Researcher: The target is a PAS domain-containing protein from Actinomycetota.

Target sequence: MAQNGQQPLPLIMMRELADNVATPLFLVDREGVLVYYNEAAEVLLGLRFVDAGSLTADQWSERWAAEDVEGNPLPNDQRPIAVAMRERRPTHRPMNLLNGDGSKRTIEVTAFPLLARADEVVGAVAIFWEHAGAG

Starting minibinder: SEEEKEVLEYLKKNFPPIYKILSDIIEKGKILFKKAKGELKEVLKKLFRQILEGFLEVTEDEEVKKALREILSQ

Predicted complex (target, then binder):
């Protein structure tokens, strides 16, 4: 029976932080596979992490589609997590998040690569929040 | 310090979501930092720095940059 390897320490510690904050966090490994998202993120995503489980980048991108703020589909390789991992730099953009029930929320997303060494990406995290003031 | 308080109050008034996010992460991160030992403390410090520097790199507001630099100097 094949076993997943242990997660790198930066991923383990980021998951611990995500468990303890009220800020929505969405965490992936170096392949873009979903590792965790916290309770605050569950509110915006509309699905508990225990029910979603581990999803590949294509799977979670289909589950929660994205648009730019003008309503155009956002390609998977232009999502903040993908850009941050590919470019190994933080990135930020607003976008519309579409839940499976068709609801749409405008959110701000800042994504960061998680680095174990200067050039080694071991995963990424997205920190996101809904625009203030909408009701 | 008074400079830090003034900068944080500016963020709270003018950029409430960013203030809320940073305050949340810093407060909870300090609790985790006290619990962490050895290598885990160093990993957590690096994660904190990565988060703050990430927001610093992507923000365009000069006062938010000033606030982030002040926090990073601690």
């Amino acid at each position: 029976m094949a076993q997943n390897g242990q997660q790198p320490l930066p991923l383990i510690m980021m998951r611990e932080l995500a468990d303890n904050v009220a800020t929505p966090l969405f965490l992936v490994d170096r392949e873009g596979v979903l590792v965790y998202y916290n309770e605050a993120a569950e509110v915006l995503l509309g699905l508990r992490f225990v029910d979603a489980g581990s999803l590949t980048a294509d799977q979670w991108s289909e589950r929660w589609a994205a648009e730019d703020v003008e309503g155009n589909p956002l390609p998977n390789d232009q999502r903040p997590i993908a850009v941050a991992m590919r470019e190994r730099r933080p990135t930020h953009r607003p976008m519309n998040l579409l839940n499976g029930d068709g609801s749409k929320r405008t959110i701000e997303v800042t994504a960061f690569p998680l680095l174990a060494r200067a050039d080694e990406v071991v995963g990424a995290v997205a920190i996101f929040w809904e625009h203030a003031g909408a009701g | 310090s008074e400079e830090e308080k003034e900068v944080l109050e500016y963020l709270k008034k003018n950029f409430p979501p960013i203030y809320k996010i940073l305050s949340d992460i810093i407060e909870k991160g300090k609790i985790l930092f006290k619990k962490a030992k050895g290598e885990l403390k160093e990993v957590l410090k690096k994660l904190f720095r990565q988060i703050l520097e990430g927001f610093l790199e992507v923000t365009e507001d000069e006062e938010v940059k000033k606030a982030l630099r002040e926090i990073l100097s601690q």

Modeller: The structures and the effects on binding discussed here all come from computation, not measurement.

Researcher: What does phenylalanine 48 to valine do, in the binder's third helix?

Modeller: It is predicted to improve binding, and this variant becomes the parent. Neither side chain makes lasting contact with the target, though binder Leu32 gains contact with target Asn20. The smaller residue may let the helices settle differently, but the contacts leave the cause unclear.

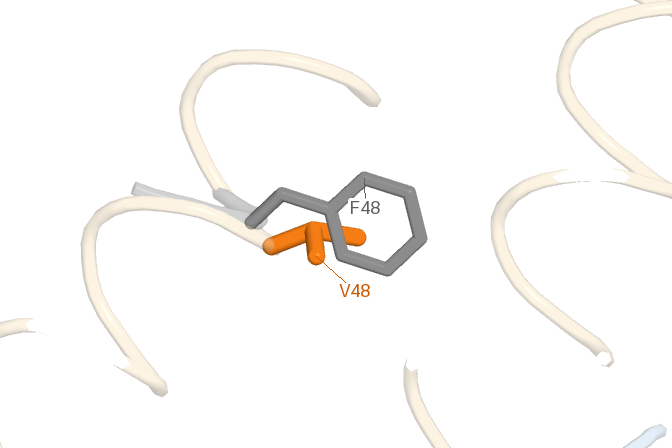
Phenylalanine 48 to valine, with the old side chain gray, the new one orange and no target residue (blue in other close-ups) near enough to draw. These views use one predicted model apiece and draw its polar contacts as dashes; the text follows the consensus of the predictions, so the two can differ.

Researcher: And valine 43 to asparagine, in the same helix?

Modeller: Predicted binding is about the same, so the parent stays. Valine lies against target Leu9 and Met13, whereas the polar asparagine keeps only Met13. Binder Glu39 also loses target Leu9, and binder Leu47 loses target Pro10, suggesting that these contacts are fairly dispensable.

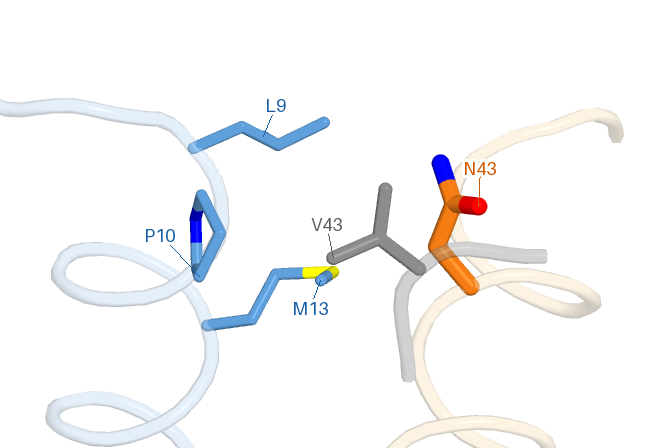
Valine 43 to asparagine, with target Leu9, Pro10 and Met13.

Researcher: How about glutamate 39 to histidine, earlier in that helix?

Modeller: No real change in binding is predicted, and the substitution is dropped. Glutamate rests against target Leu9, while histidine only grazes it. Neither that contact nor the negative charge seems to matter much.

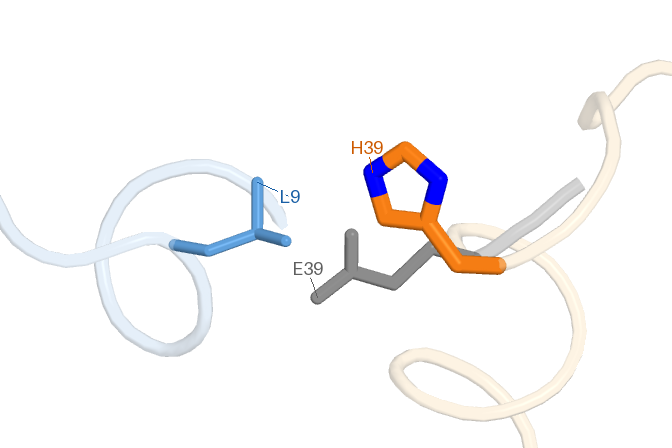
Glutamate 39 to histidine, beside target Leu9.

Researcher: What about leucine 47 to valine with glutamine 50 to methionine, both in the third helix?

Modeller: The variant is predicted to bind much like the parent, which stays. Shortening Leu47 keeps target Pro10 and Met14 but gives up Met13. Binder Gln50 only skims the target strand from Phe112 to Leu115, whereas the hydrophobic methionine settles against Phe112 and Leu114. A loss and a gain may cancel, or both may be unimportant.

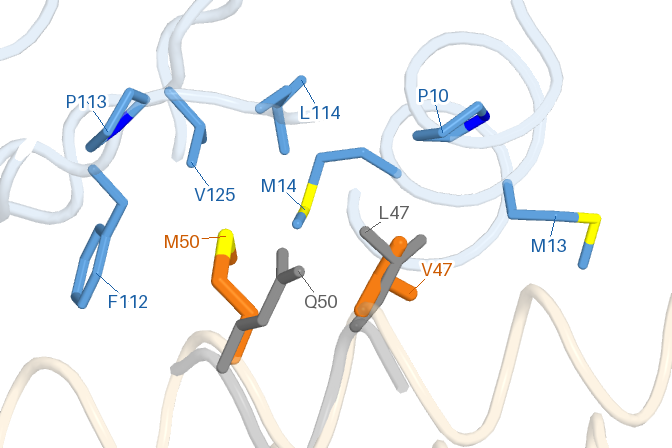
Leucine 47 to valine and glutamine 50 to methionine, with target residues including Pro10, Met13, Met14, Phe112 and Leu114.

Researcher: Suppose we combine aspartate 24 to phenylalanine, in the second helix, with glutamate 57 to threonine, in the third?

Modeller: That is predicted to impair binding severely, so both are discarded. In the parent, binder Asp24 hydrogen-bonds to the backbone of target Ala22 and Thr23 and to the Thr23 side chain, while binder Glu57 forms a salt bridge with target Arg89. The variant cannot be placed reliably on the target. Phenylalanine cannot make those hydrogen bonds and threonine has no charge, so either could be responsible.

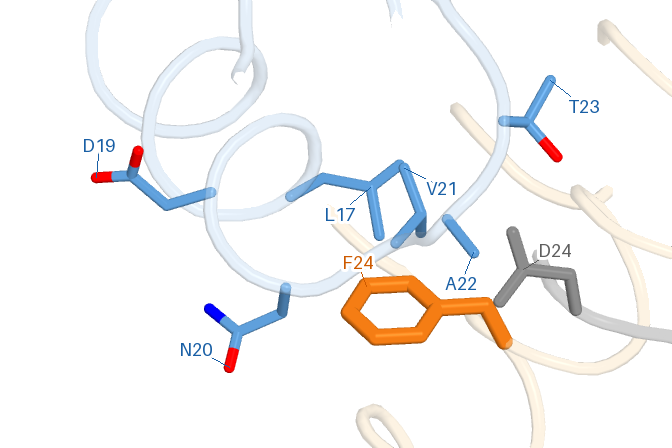
Aspartate 24 to phenylalanine, laid onto the parent's pose, with target residues including Val21, Ala22 and Thr23.

Researcher: What happens with isoleucine 25 to methionine, in the second helix?

Modeller: This variant is predicted to bind far worse and is set aside. Isoleucine only brushes target Leu17, Val21 and Ile127, while methionine presses against target Leu17, Val21 and Leu25. However, binder Asp24 loses its hydrogen bonds to target Thr23. The longer side chain may gain its hydrophobic contacts by displacing that polar anchor.

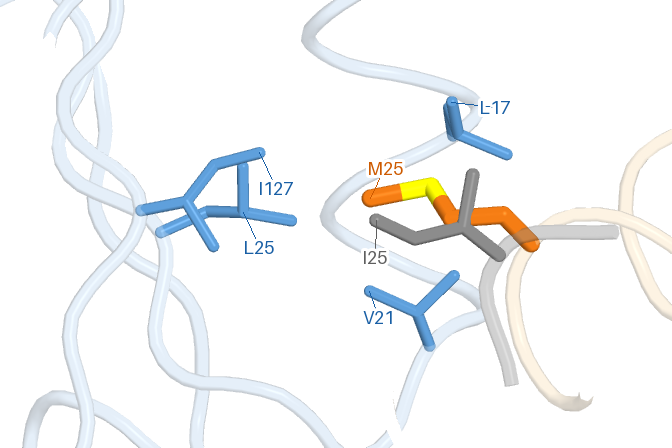
Isoleucine 25 to methionine, among target Leu17, Val21, Leu25 and Ile127.

Researcher: And leucine 32 to phenylalanine, in the second helix, with leucine 40 to lysine, in the third?

Modeller: Together they are predicted to weaken binding, and the parent stands. Phenylalanine keeps leucine's contacts with target Leu17 and Asn20 and adds Glu16. Lysine keeps target Met13 and adds Leu9, but binder Leu44 loses Met13. The ring may be awkwardly bulky, though this pair cannot show which substitution is costly.

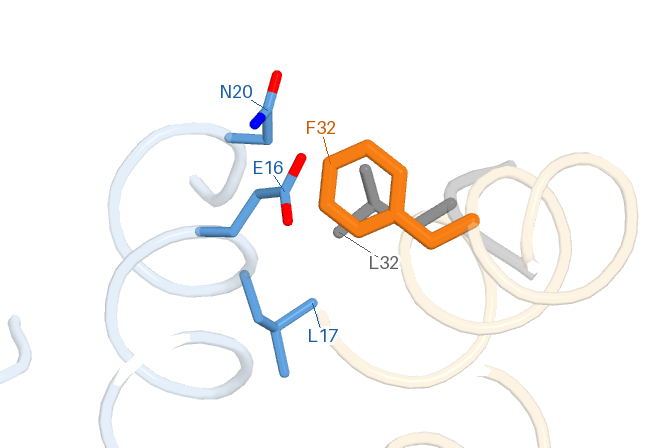
Leucine 32 to phenylalanine, with target Glu16, Leu17 and Asn20.

Researcher: What does leucine 32 to isoleucine do alone?

Modeller: It leaves predicted binding essentially unchanged and is not kept. Isoleucine holds target Leu17 and Asn20 and also reaches Glu16. A similarly sized hydrophobic residue apparently does the same job against this target helix.

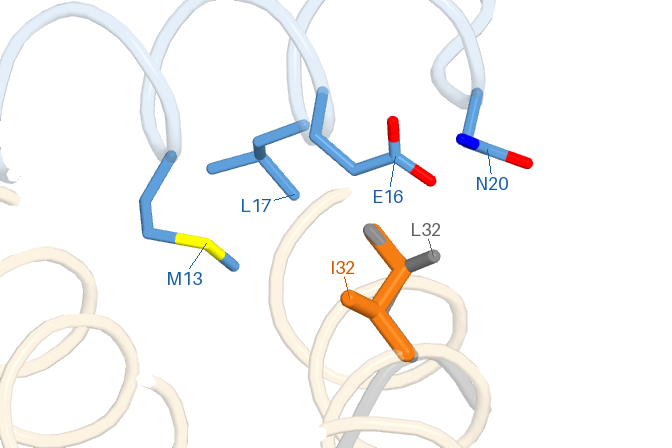
Leucine 32 to isoleucine, with target Met13, Glu16, Leu17 and Asn20.

Researcher: What if we take glutamate 39 to lysine?

Modeller: Binding is predicted to stay level, so the parent remains. Both side chains lean on target Leu9, probably through their carbon stems, which would explain why reversing the charge matters little.

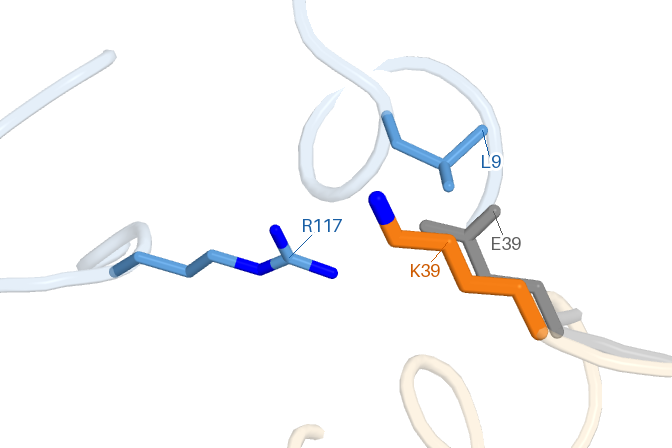
Glutamate 39 to lysine, with target Leu9 and Arg117.

Researcher: How does glutamate 39 to aspartate fare with isoleucine 51 to lysine, also in the third helix?

Modeller: The pair is predicted to weaken binding drastically and goes no further. No dependable arrangement of the complex emerges. In the parent, binder Glu39 touches target Leu9, and binder Ile51 nestles against target Met14 and Ile127. Since position 39 tolerates histidine and lysine, a charge in the hydrophobic surroundings of position 51 is the likelier cause.

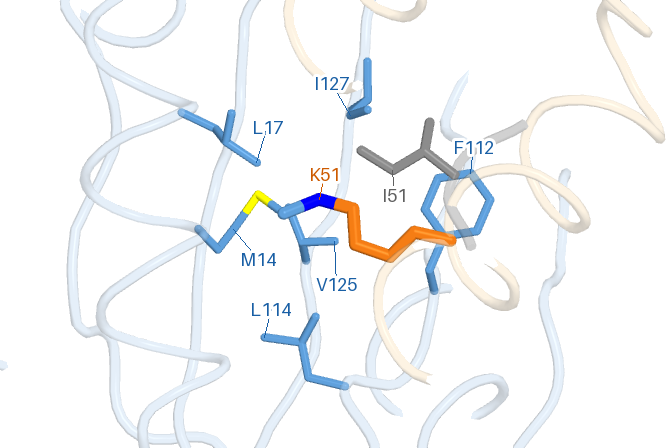
Isoleucine 51 to lysine, with target residues including Met14, Phe112 and Ile127.

Researcher: And leucine 40 to phenylalanine?

Modeller: The variant is predicted to bind about as well as the parent, which is retained. The ring keeps leucine's contact with target Met13 and extends to Leu9. There seems to be room for it, but little reward.

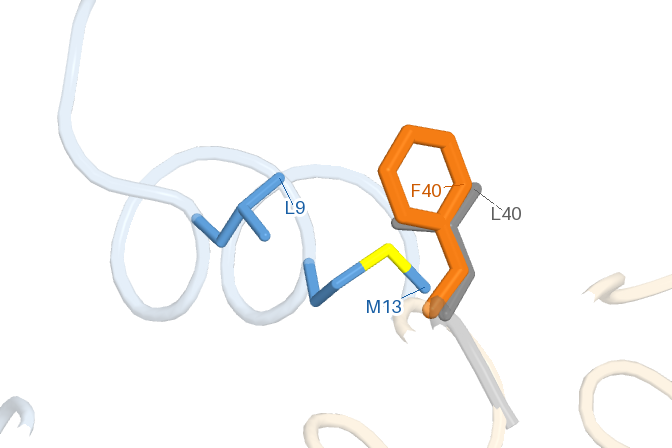
Leucine 40 to phenylalanine, beside target Leu9 and Met13.

Researcher: What about leucine 32 to glutamate with leucine 40 to isoleucine?

Modeller: That variant is predicted to bind much worse, so neither carries forward. Isoleucine preserves the contact with target Met13, but glutamate lets go of target Leu17 and Asn20, and binder Asp24 loses its hydrogen bond to the side chain of target Thr23. Glutamate is the stronger suspect, since an acid is a poor match for target Leu17 and could be repelled by target Glu16.

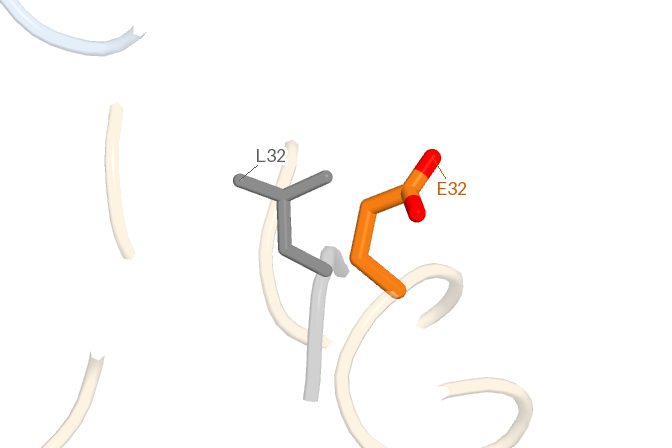
Leucine 32 to glutamate, with the old binder laid onto the new pose and no target residue near enough to draw.

Researcher: And leucine 32 to threonine with glycine 54 to tryptophan, in the third helix?

Modeller: These are predicted to impair binding greatly, and the parent stays. The variant's placement is too uncertain to read contacts from. Threonine offers target Leu17 less hydrophobic surface than leucine does. Binder Gly54 already skims target Pro90 and Phe112, so tryptophan may not fit. Either could contribute.

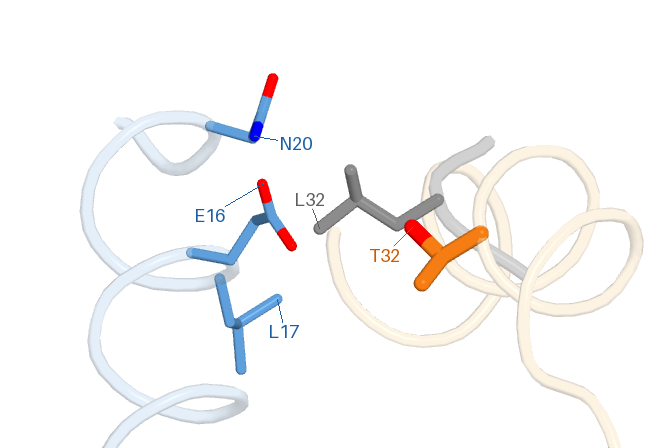
Leucine 32 to threonine, with target Glu16, Leu17 and Asn20.

Researcher: What comes of leucine 47 to alanine with glutamate 57 to aspartate?

Modeller: The variant is predicted to bind worse and is dropped. Leucine covers target Pro10, Met13 and Met14, whereas alanine merely grazes Met14. Aspartate still touches target Pro90 but loses the salt bridge to Arg89, presumably for lack of reach. The cost cannot be divided between the two shortenings.

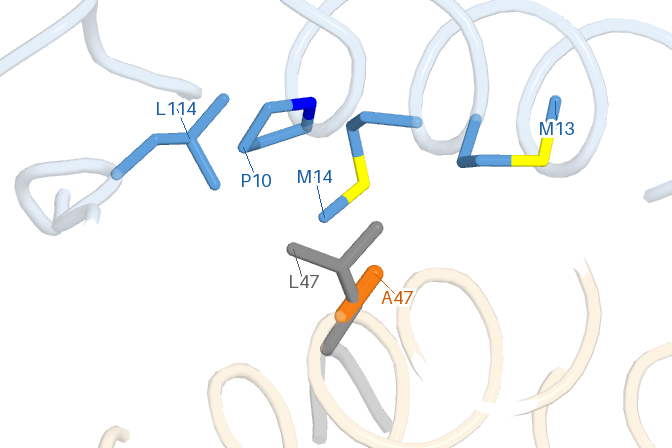
Leucine 47 to alanine, with target Pro10, Met13, Met14 and Leu114.

Researcher: How about isoleucine 25 to aspartate with valine 58 to lysine, in the third helix?

Modeller: They are predicted to weaken binding sharply, so the parent is kept. No trustworthy binding position is found. Aspartate would put a charge near target Leu17, Val21 and Ile127, and lysine replaces a compact valine tucked against target Pro90, Thr91 and His92. Either charge may be hard to bury.

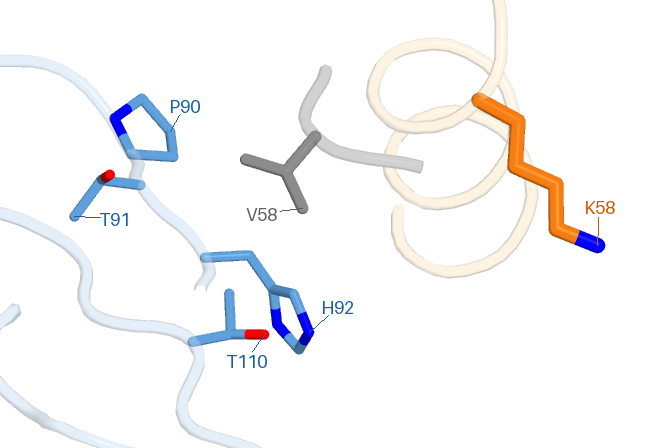
Valine 58 to lysine, laid onto the parent's pose, with target Pro90, Thr91, His92 and Thr110.

Researcher: What does lysine 28 to tyrosine do, in the second helix?

Modeller: It is predicted to impair binding heavily and is not adopted. Lysine lies along target Asn20 and Val21. Tyrosine trades Val21 for Leu17 and hydrogen-bonds to target Glu16 and Asn20, but binder Asp24 loses its bonds to target Thr23 and its close fit against Ala22. As with methionine at position 25, new contacts seem to come at the anchor's expense.

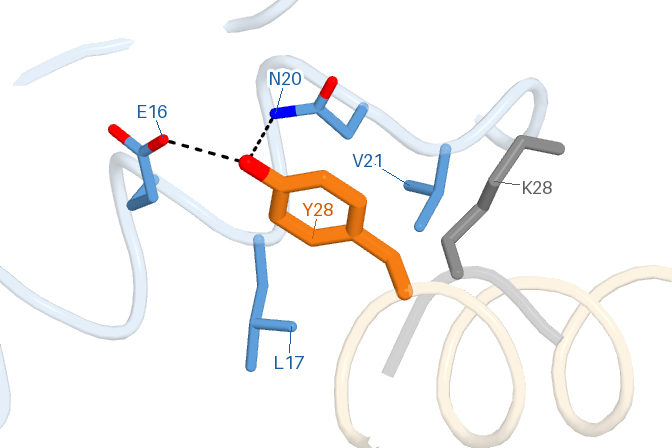
Lysine 28 to tyrosine, with target Glu16, Leu17, Asn20 and Val21.

Researcher: And leucine 40 to lysine with glycine 54 to alanine?

Modeller: This pair is predicted to strengthen binding, and the variant becomes the parent. Lysine again spans target Leu9 and Met13. Alanine sits snugly against target Pro90 and Phe112, which glycine only skims. Binder Gln50 gains a hydrogen bond to the backbone of target Leu115, although binder Phe55 loses target Phe112. The added methyl plausibly fills a small gap and steadies the helix, but neither substitution is tested alone.

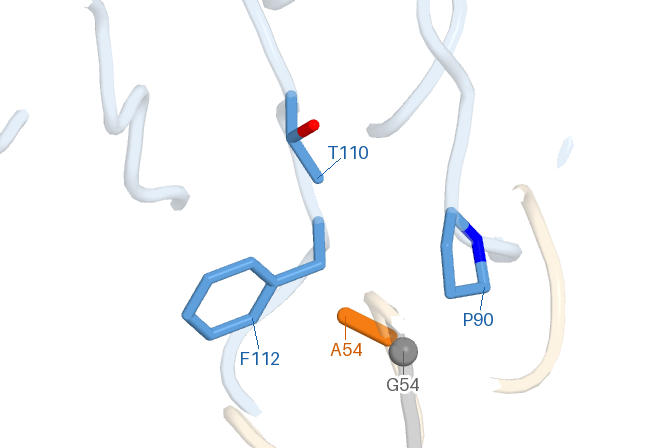
Glycine 54 to alanine, with target Pro90, Thr110 and Phe112.

Researcher: What about lysine 28 to arginine with glutamate 39 to arginine?

Modeller: That variant is predicted to bind worse than the new parent, so both are left out. Binder Arg28 keeps target Val21, trades Asn20 for Leu17 and hydrogen-bonds to the backbone of target Glu16 and Asp19. Meanwhile, binder Asp24 loses its bond to the backbone of target Thr23. Binder Arg39 keeps target Leu9 but comes close to the like-charged target Arg117. The disturbed anchor, repulsion or both may be responsible.

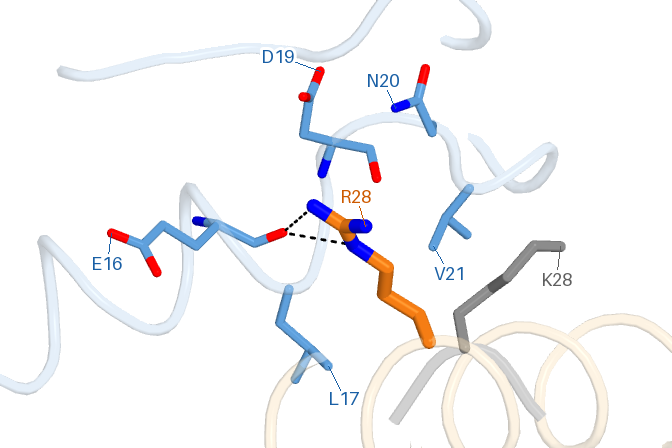
Lysine 28 to arginine, with target Glu16, Leu17, Asp19, Asn20 and Val21.

Researcher: Which design is best overall?

Modeller: The one carrying phenylalanine 48 to valine, leucine 40 to lysine and glycine 54 to alanine. It is predicted to bind far better than the starting design, with a confidently modelled interface.

Final sequence: SEEEKEVLEYLKKNFPPIYKILSDIIEKGKILFKKAKGEKKEVLKKLVRQILEAFLEVTEDEEVKKALREILSQ

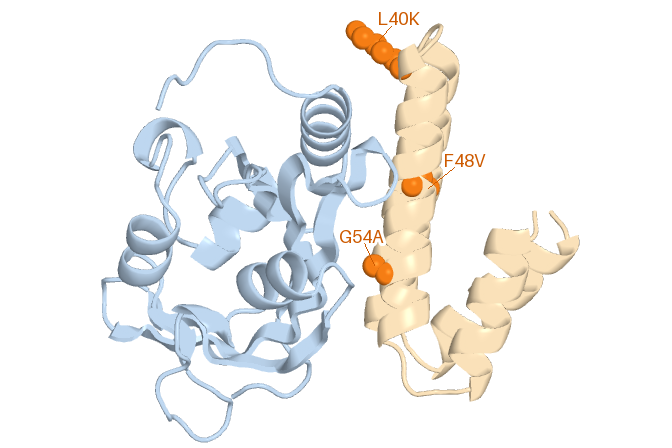
The final complex, with the target pale blue, the binder pale orange and side chains that differ from the start as orange spheres.

Researcher: What does this target want from a binder?

Modeller: The predictions favor a hydrophobic face held by well-placed polar contacts. Binder Asp24 should keep its hydrogen bonds to the target's Ala22 and Thr23 loop, with isoleucine at 25 and lysine at 28 nearby. Binder Glu57 supplies an acid long enough to reach target Arg89.

Against the target helix, the predictions favor leucine or isoleucine at binder position 32 and medium-sized hydrophobic residues at 47 and 51. Against the strands and adjoining loop, they favor a small residue at 54 and valine at 58, though the evidence for 47, 51, 54, 57 and 58 comes from paired substitutions. Binder Ile21 and Phe55, never varied, cover target Trp129. Binder positions 39, 40 and 43 are more forgiving, and 48 does better with valine than phenylalanine despite making no steady target contact.

The predictions argue against charges at binder positions 25, 32, 51 and 58, great bulk at 54, and extra contacts that pull binder Asp24 away from target Thr23.